# Designing a minibinder against a DapH/DapD/GlmU-related protein

The target is a DapH/DapD/GlmU-related protein from Leyella lascolaii.

Target sequence: MSNIIDSDIALSADIDSDATVINSKVGERCNIYKNCSLCYSSLGDLSYLSSNTRVYSSEIGRYSSISWNVSIGPANHDPNRICSHSMLFTKRFGMTDNKFYNQYGNKCIIGNDVWIGCGVTIMRGVTIGDGAVIGANSVITRDVAPYSIVGGKSLH

Starting binder: MMEELKELLEEAENDPEAVKDVLRKILEVIENHPKISPDRLAELKRMIEVLMDEVERNLPRAVIKIDIFISEVESLIEELEEEDDDDN

Predicted complex (target, then binder):
């Protein structure tokens, strides 16, 4: 059974039973696949998170394709503490706004129509412009311009 | 196997119908692969659906994404097959 806490989930979204969604917004016709985490984040319409992808403190636009084993917005101190470790406590007492998970100033911004290959890590505070394509297994530490192609091996 | 698909993609890159045929061949590979779970297959099918739609809207960008996708599927299959061979 998926763990959904204090989140606004569109009726047409399909969230896998093993996924965790905490303090997040999920748009229309989204898919969140097996073993994903979406915490303090938003996922725009028609976007998906493929299995074992973890998203923290991030805004993801519409029509964005996020492959498996991706990490967006990881933080040194609390990437899974609230989502996984304190999940039952938070749900029971409704405690989702607290000091140790304040990442709002360092959000990742992922645009519309972005393609993120598998195994990618996008560091906190990075902005990925609309239409960008991120190659597999890249570590993205700086902003990516709209409609650019970065990471991985040459595509041609 | 997957290298052949990349060669076909290069040959097809200016023909939307040929590019869609590459996607259909990828779909056939993953549907018939005994080690790809039903859950994983569903994820891969969603990706193929997105790529099919983009072939119609922006062929050059679709080709770039399909090239990345082929590499991802190749890596996934290699990992699955190596798990069964790791006891040798």
């Amino acid at each position: 059974m998926s763990n959904i806490i204090d989140s606004d989930i569109a009726l047409s979204a399909d969230i896998d039973s093993d996924a965790t969604v905490i303090n997040s917004k999920v748009g229309e016709r989204c898919n969140i696949y097996k073993n994903c985490s979406l915490c303090y984040s938003s996922l725009g319409d028609l976007s998906y998170l493929s299995s074992n992808t973890r998203v923290y403190s991030s805004e993801i636009g519409r029509y964005s394709s996020i492959s498996w084993n991706v990490s967006i917005g990881p933080a040194n101190h609390d990437p899974n503490r609230i989502c996984s470790h304190s999940m039952l406590f938070t749900k029971r007492f409704g405690m989702t706004d607290n000091k140790f998970y304040n990442q709002y100033g360092n959000k990742c911004i992922i645009g519309n129509d972005v393609w993120i290959g598998c195994g990618v890590t996008i560091m906190r505070g990075v902005t990925i412009g609309d239409g960008a394509v991120i190659g597999a297994n890249s570590v993205i530490t700086r902003d990516v311009a709209p409609y650019s192609i970065v990471g991985g091996k040459s595509l041609h | 196997m997957m290298e052949e698909l990349k060669e076909l993609l290069e040959e097809a890159e200016n023909d939307p119908e040929a590019v869609k045929d590459v996607l259909r061949k990828i779909l056939e590979v993953i549907e018939n692969h005994p080690k790809i779970s039903p859950d994983r297959l569903a994820e891969l099918k969603r990706m193929i659906e997105v790529l099919m739609d983009e072939v119609e809207r922006n062929l050059p960008r679709a080709v770039i994404k399909i090239d990345i996708f082929i590499s991802e599927v190749e890596s996934l299959i290699e990992e699955l097959e190596e798990e069964d061979d790791d006891d040798n």

Every structure and binding change described here is computed, not measured.

1. What does E13L + R46T + E72D do to the starting binder? It ranks far worse. In helix 3, R46 hydrogen-bonds to target N31 and the backbones of R29 and L46, and lies against Y48; threonine trades all this for a bond to target Y33. In helix 4, D72 keeps glutamate's contacts and adds a bond to target S67, while L13 only grazes the target. Losing arginine's reach is the likeliest cost.

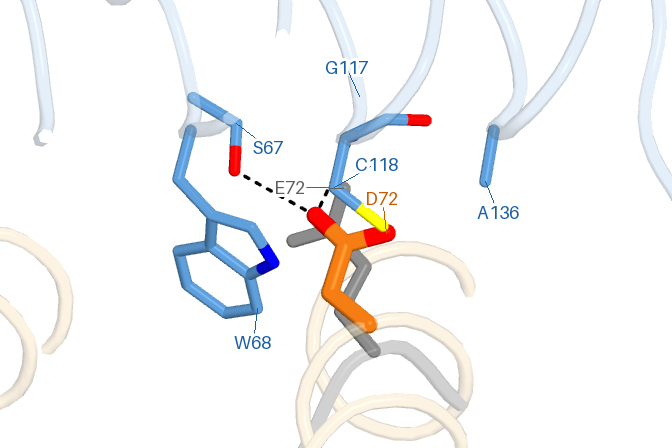
E72D beside target S67, W68 and C118, with the old side chain gray, the new one orange and target residues blue. These views use one predicted model apiece and draw its polar contacts as dashes; the description keeps to bonds found in a majority of the models.

2. How does R40L + E43Q + M47Q + R61L fare? Predicted binding is reduced. The leucines cannot make the arginines' hydrogen bonds, from position 40 to target S51 and from 61 to the target G131 backbone. Q43 preserves the bonds to target S51, while Q47 stays against target Y48 but leaves S67 and W68. Any of these losses may contribute.

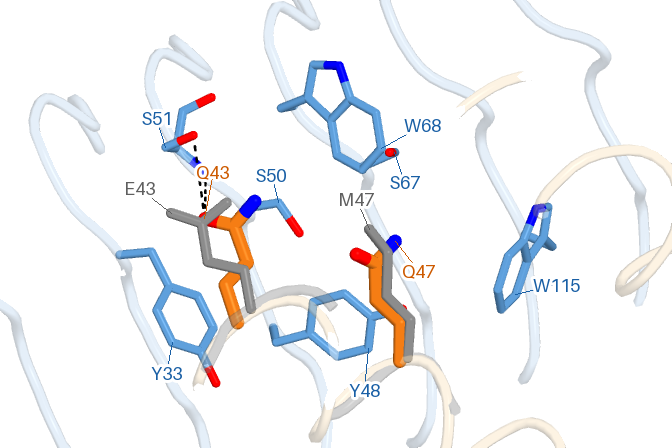
E43Q + M47Q near target Y48, S51 and W68.

3. What happens with V50F + D67F + E72F? The predicted effect is strongly negative. V50 and D67 only brush the target, whereas E72 rests against target W68, G117 and C118 and bonds to the C118 backbone. Phenylalanine is bulky and its ring cannot form that bond, but the variant has no reliable modelled placement, so the cause is uncertain.

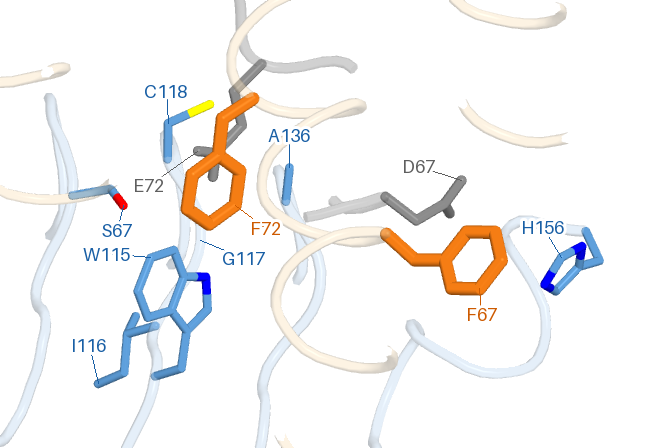
E72F + D67F near target W115, C118 and H156.

4. Does H33Y + S71G + E83D make a difference? Predicted binding is essentially unchanged, and the start remains the running best. Binder positions 33 and 83 lie in loops and 71 in helix 4. None holds a lasting contact with the target before or after, which probably explains the tolerance.

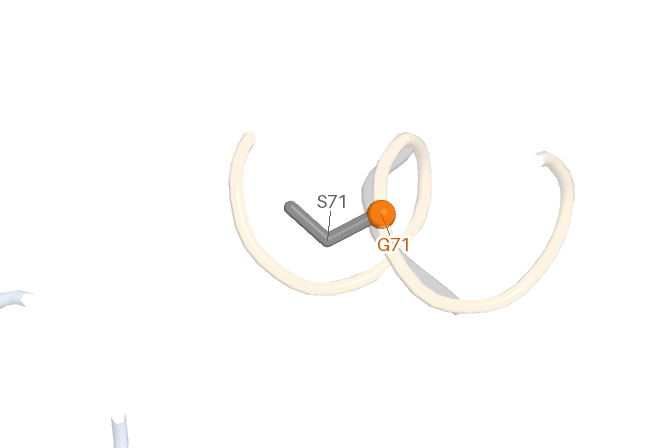
S71G, with no target residue near enough to draw.

5. Where does K6F + R40K + I68V + E72S rank? It ranks better and becomes the running best, carrying all four swaps forward. In helix 4, V68 settles against target W115 and G135, which isoleucine only skims. The smaller S72 retains target W68 and the bond to the C118 backbone. K40 keeps the bond to target S51 but leaves W68, and F6 makes no lasting contact. Shorter side chains may seat helix 4 more closely, though no swap is isolated.

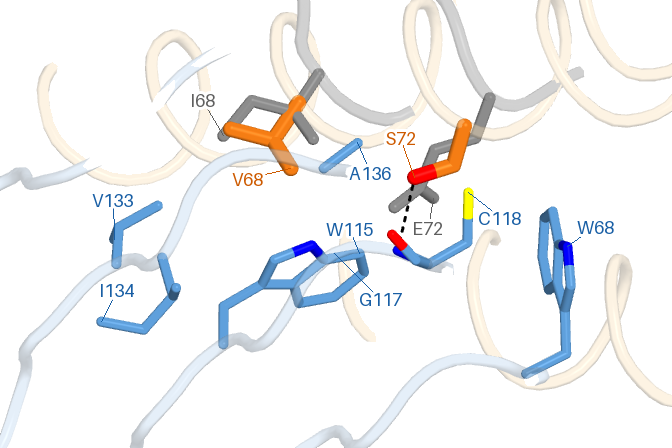
E72S + I68V beside target W68, W115 and C118.

6. What follows from E54W + R61A + S71T? The design is predicted to bind more weakly. W54 replaces an acid near target D113 with a ring that meets Y63 and D113, and T71 stays marginal. However, A61 gives up arginine's salt bridge to target D113, its backbone bonds to D113 and G131, and its contact with Y147. Binder K65 also loses its bridge to that aspartate. These losses seem to outweigh any relief of repulsion.

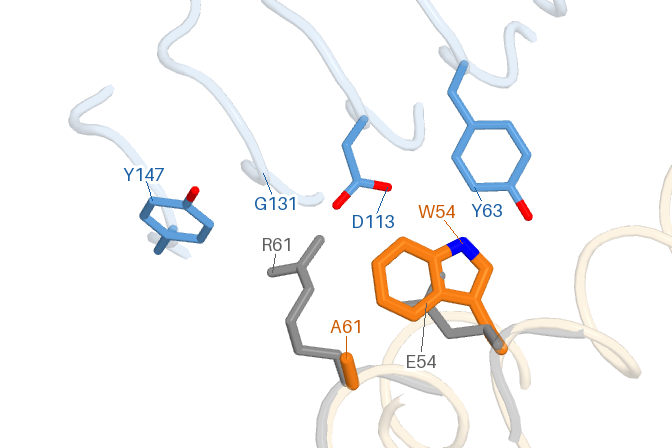
R61A + E54W near target Y63, D113, G131 and Y147.

7. How does F6L + E43Y + M47Q + S72G compare? It ranks far worse. Y43 lies against the target's aromatic residues but loses glutamate's bonds to target S51, and binder K40 lets go of that serine too. G72 drops the bond to the target C118 backbone, Q47 exchanges methionine's broad packing for a bond to target S65, and L6 stays off the interface. The loss of several polar anchors is a plausible cause.

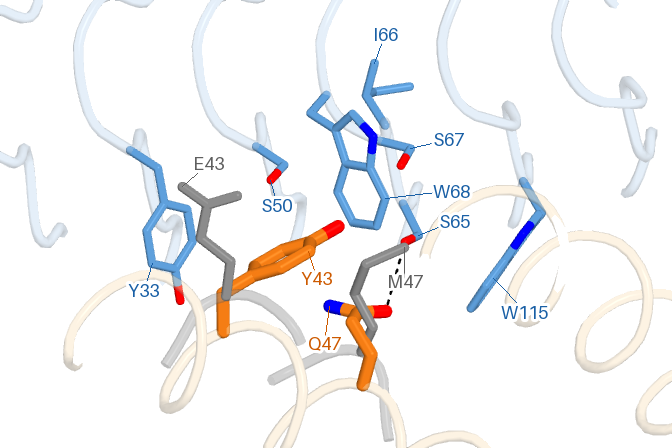
E43Y + M47Q near target Y33, S65 and W68.

8. What is the effect of E43D + R46L + M47F? These helix 3 swaps are expected to reduce affinity greatly. D43 still bonds to target S51, and F47 covers more of the target than methionine, adding S50 and I66. L46, though, loses the hydrogen bonds to target R29 and N31 and scarcely reaches Y48. Extra packing apparently fails to compensate, or the rigid ring may itself fit poorly.

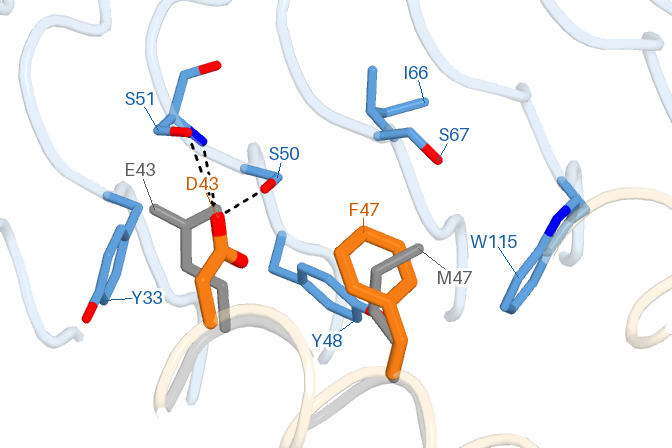
M47F + E43D beside target Y48, S50, S51 and W115.

9. What about K40V + R46D + R61Y + S75P? Predicted binding is sharply reduced, and no dependable bound structure emerges. Each replaced side chain donates a hydrogen bond to the target: K40 to S51, R46 to N31, R61 to G131 and S75 to N137. Removing them together may unseat the binder, and proline could also distort helix 4.

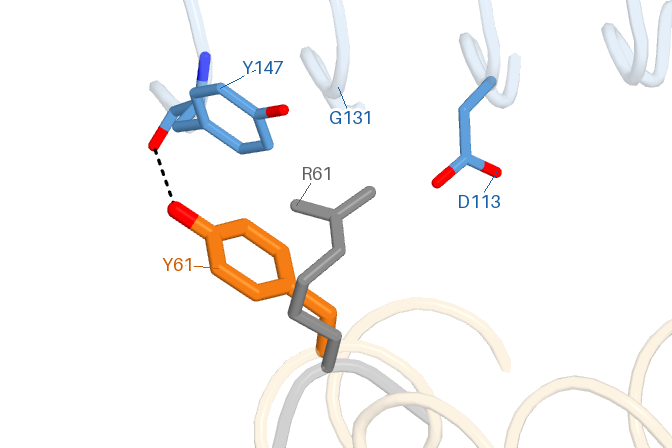
R61Y near target D113, G131 and Y147.

10. How does the binder respond to R46E + V50Y + R57Y? The predicted effect is negative. In helix 3, Y50 reaches further than valine, bonding to target D113 and meeting W115, while position 57 remains out of contact. E46 reverses a charge and exchanges target R29, N31 and Y48 for a bond to Y33. As with threonine in design 1, that looks like a poor trade.

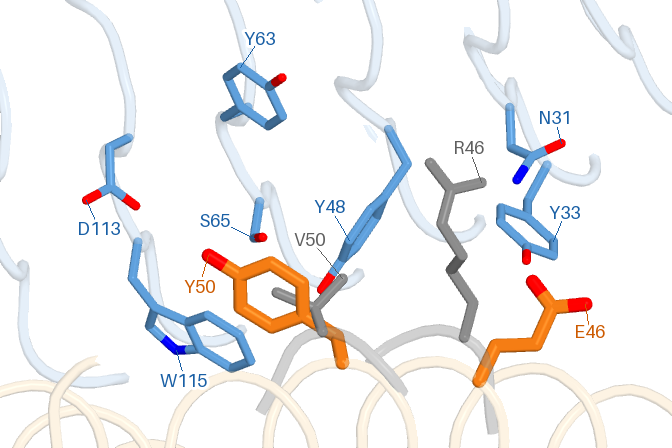
R46E + V50Y near target N31, Y33, D113 and W115.

11. What comes of A42K + L51V + F69I + V73A? The design ranks worse. K42 gains contact with target Y33, V51 and I69 still meet target W115, and A73 loses a faint touch on target W68. Elsewhere, binder M47, K65 and V68 lose their packing with target Y48, V133 and G135, respectively. Shrinking several hydrophobic side chains may shift how helices 3 and 4 sit.

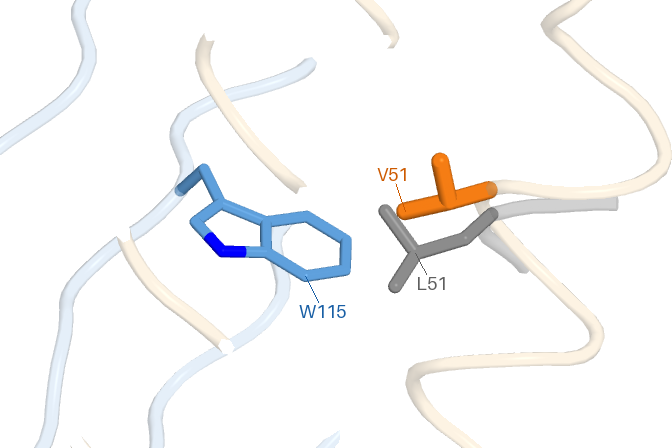
L51V beside target W115.

12. How does E54K + R57Q + F69I + S72Q turn out? It is predicted to bind much more weakly. The local contacts do not explain this: K54 turns repulsion into a salt bridge with target D113, I69 keeps target W115, Q72 keeps the target C118 bond, and Q57 remains uninvolved. Helix 4 may be displaced, since binder V68 leaves target G135 and binder S75 loses its bond to target N137.

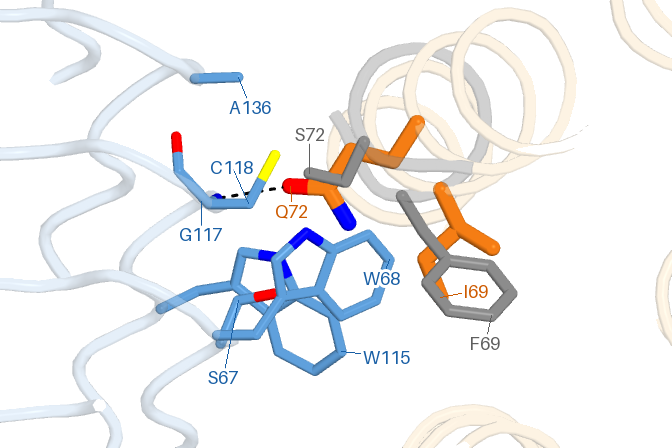
S72Q + F69I near target W68, W115 and C118.

13. What does E13K + M47Q + I64A bring? Predicted binding is improved, and all three swaps join the running best. Q47 gives up methionine's contact with target W68 but hydrogen-bonds to Y48 and S67 while lying against Y48 and W115. An amide plausibly suits this mix of hydroxyls and rings. Those bonds are absent in designs 2 and 7, so glutamine's value may depend on its neighbours. A64 keeps target I149 but leaves V133, and K13 in helix 1 makes no lasting contact; either could still contribute.

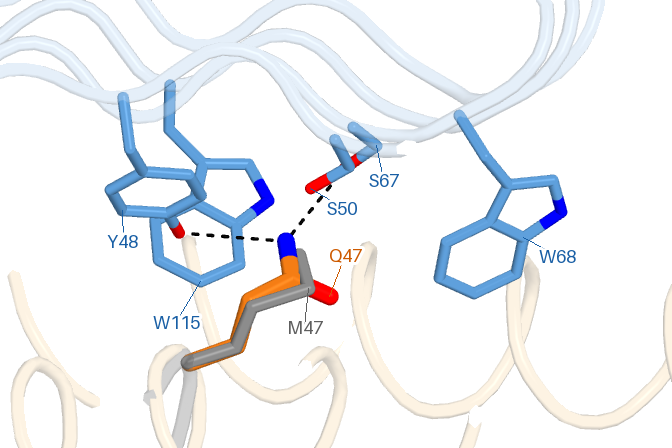
M47Q beside target Y48, S67 and W115.

14. Where does A42W + L44M + R46M + Q47T land? It ranks far worse. M44 preserves leucine's contact with target W68, and W42 merely brushes target Y33. M46 loses target N31 and Y48, while the short T47 retains only target W115. Helix 3 thus sheds hydrogen bonds at adjacent positions, a likely source of the drop.

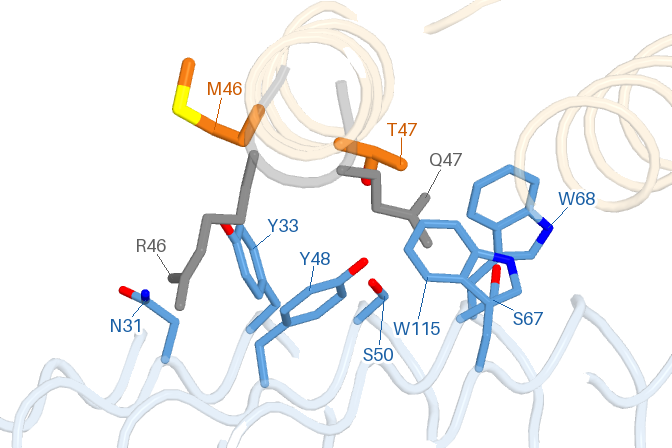
Q47T + R46M near target N31, Y48 and S67.

15. What results from D39F + E43Q + Q47Y + L51F? The predicted effect is strongly negative, with the binder's placement left uncertain. F39 cannot form aspartate's salt bridge to target K34, and Q43 removes another charge. Larger rings at binder positions 47 and 51 might also crowd target Y48 and W115, though no reliable contacts confirm it.

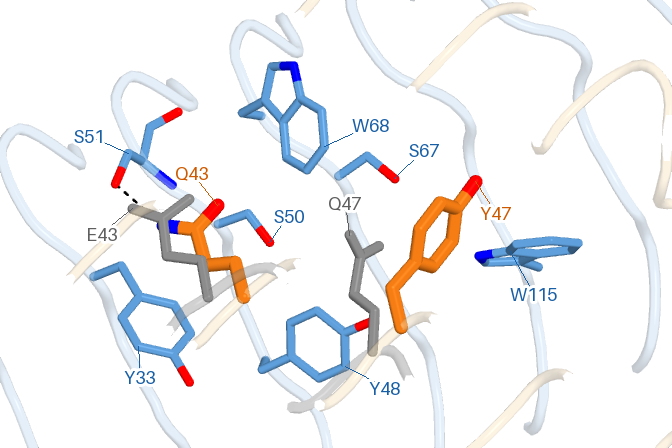
E43Q + Q47Y near target Y48, S51 and W115.

16. How much does L51I + V73L + L76T matter? It is expected to reduce affinity substantially. I51 still meets target W115, L73 still skims target W68, and T76 keeps leucine's contact with that same ring while adding a hydrogen bond. Binder V68 loses target V133, but the contacts hardly explain so large a drop. Isoleucine and threonine branch close to the backbone and may suit these helical sites less well.

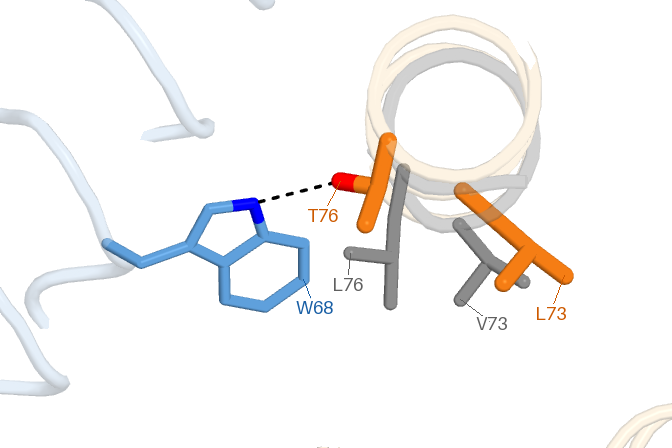
L76T + V73L beside target W68.

17. What is expected of E43R + E54Y + K65E + L76E? Predicted binding is greatly reduced, and the complex cannot be modelled with confidence. Y54 removes an acid near target D113, but E65 puts one where lysine forms a salt bridge to it. R43 reverses the charge beside target S51, and E76 replaces a hydrophobic partner of target W68 with a charged one. Any of the last three could be disruptive.

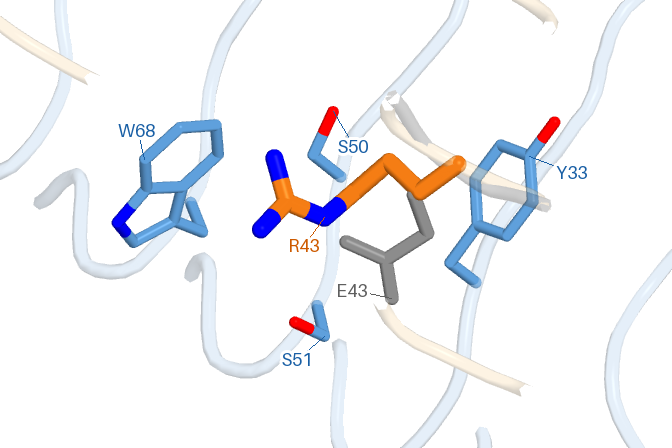
E43R, laid onto the earlier design's pose, near target Y33, S50, S51 and W68.

18. How does Q47R + A64N + S72P perform? It ranks far worse, without a trustworthy bound arrangement. Arginine may be too long for glutamine's place at target Y48 and S67, and N64 brings a polar group toward target I149. P72 lacks the hydroxyl that bonds to target C118 and may kink helix 4.

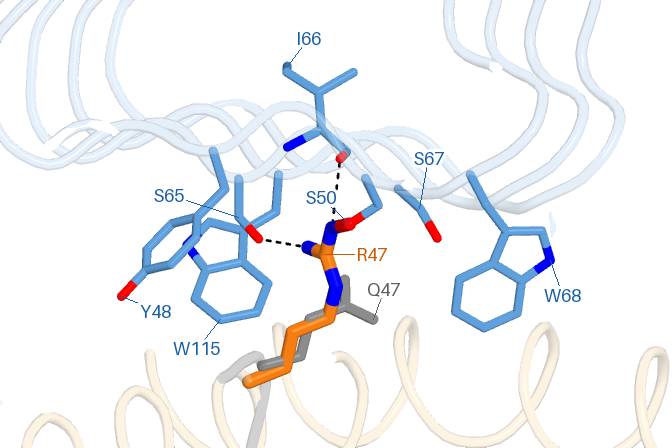
Q47R near target Y48, S67 and W115.

The best overall is design 13, which carries K6F + E13K + R40K + M47Q + I64A + I68V + E72S and is predicted to bind more tightly than the start, with a confidently modelled interface.

Final binder: MMEELFELLEEAKNDPEAVKDVLRKILEVIENHPKISPDKLAELKRQIEVLMDEVERNLPRAVAKIDVFISSVESLIEELEEEDDDDN

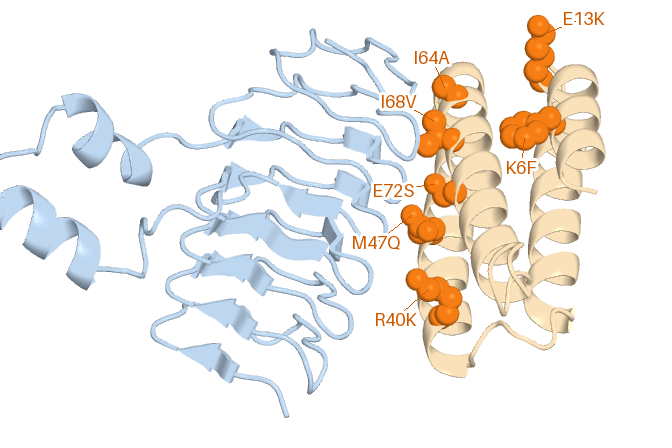
The final complex, with the target pale blue, the binder pale orange and side chains that differ from the start as orange spheres.

What does this target want from a binder? Along helix 3, the predictions favor polar side chains of suitable reach: D39 for target K34, K40 and E43 for target S51, R46 for target N31 and Y48, and Q47 where it can bond to target Y48 and S67. Leucines at binder positions 44 and 51 cover target W68 and W115.

Along helix 4, they favor long, basic R61 and K65 near target G131 and D113, and compact A64, V68 and S72 against target I149, G135 and C118, respectively. Binder F69 and L76 supply hydrophobic contact with the two target tryptophans, and binder S75 bonds to target N137.

Because the swaps come in groups, lessons about single positions remain inferences. Still, every design that replaces binder E43, R46, L51 or R61 ranks worse. The predictions also argue against prolines in helix 4, several new aromatic rings at once, and giving up established hydrogen bonds for extra packing.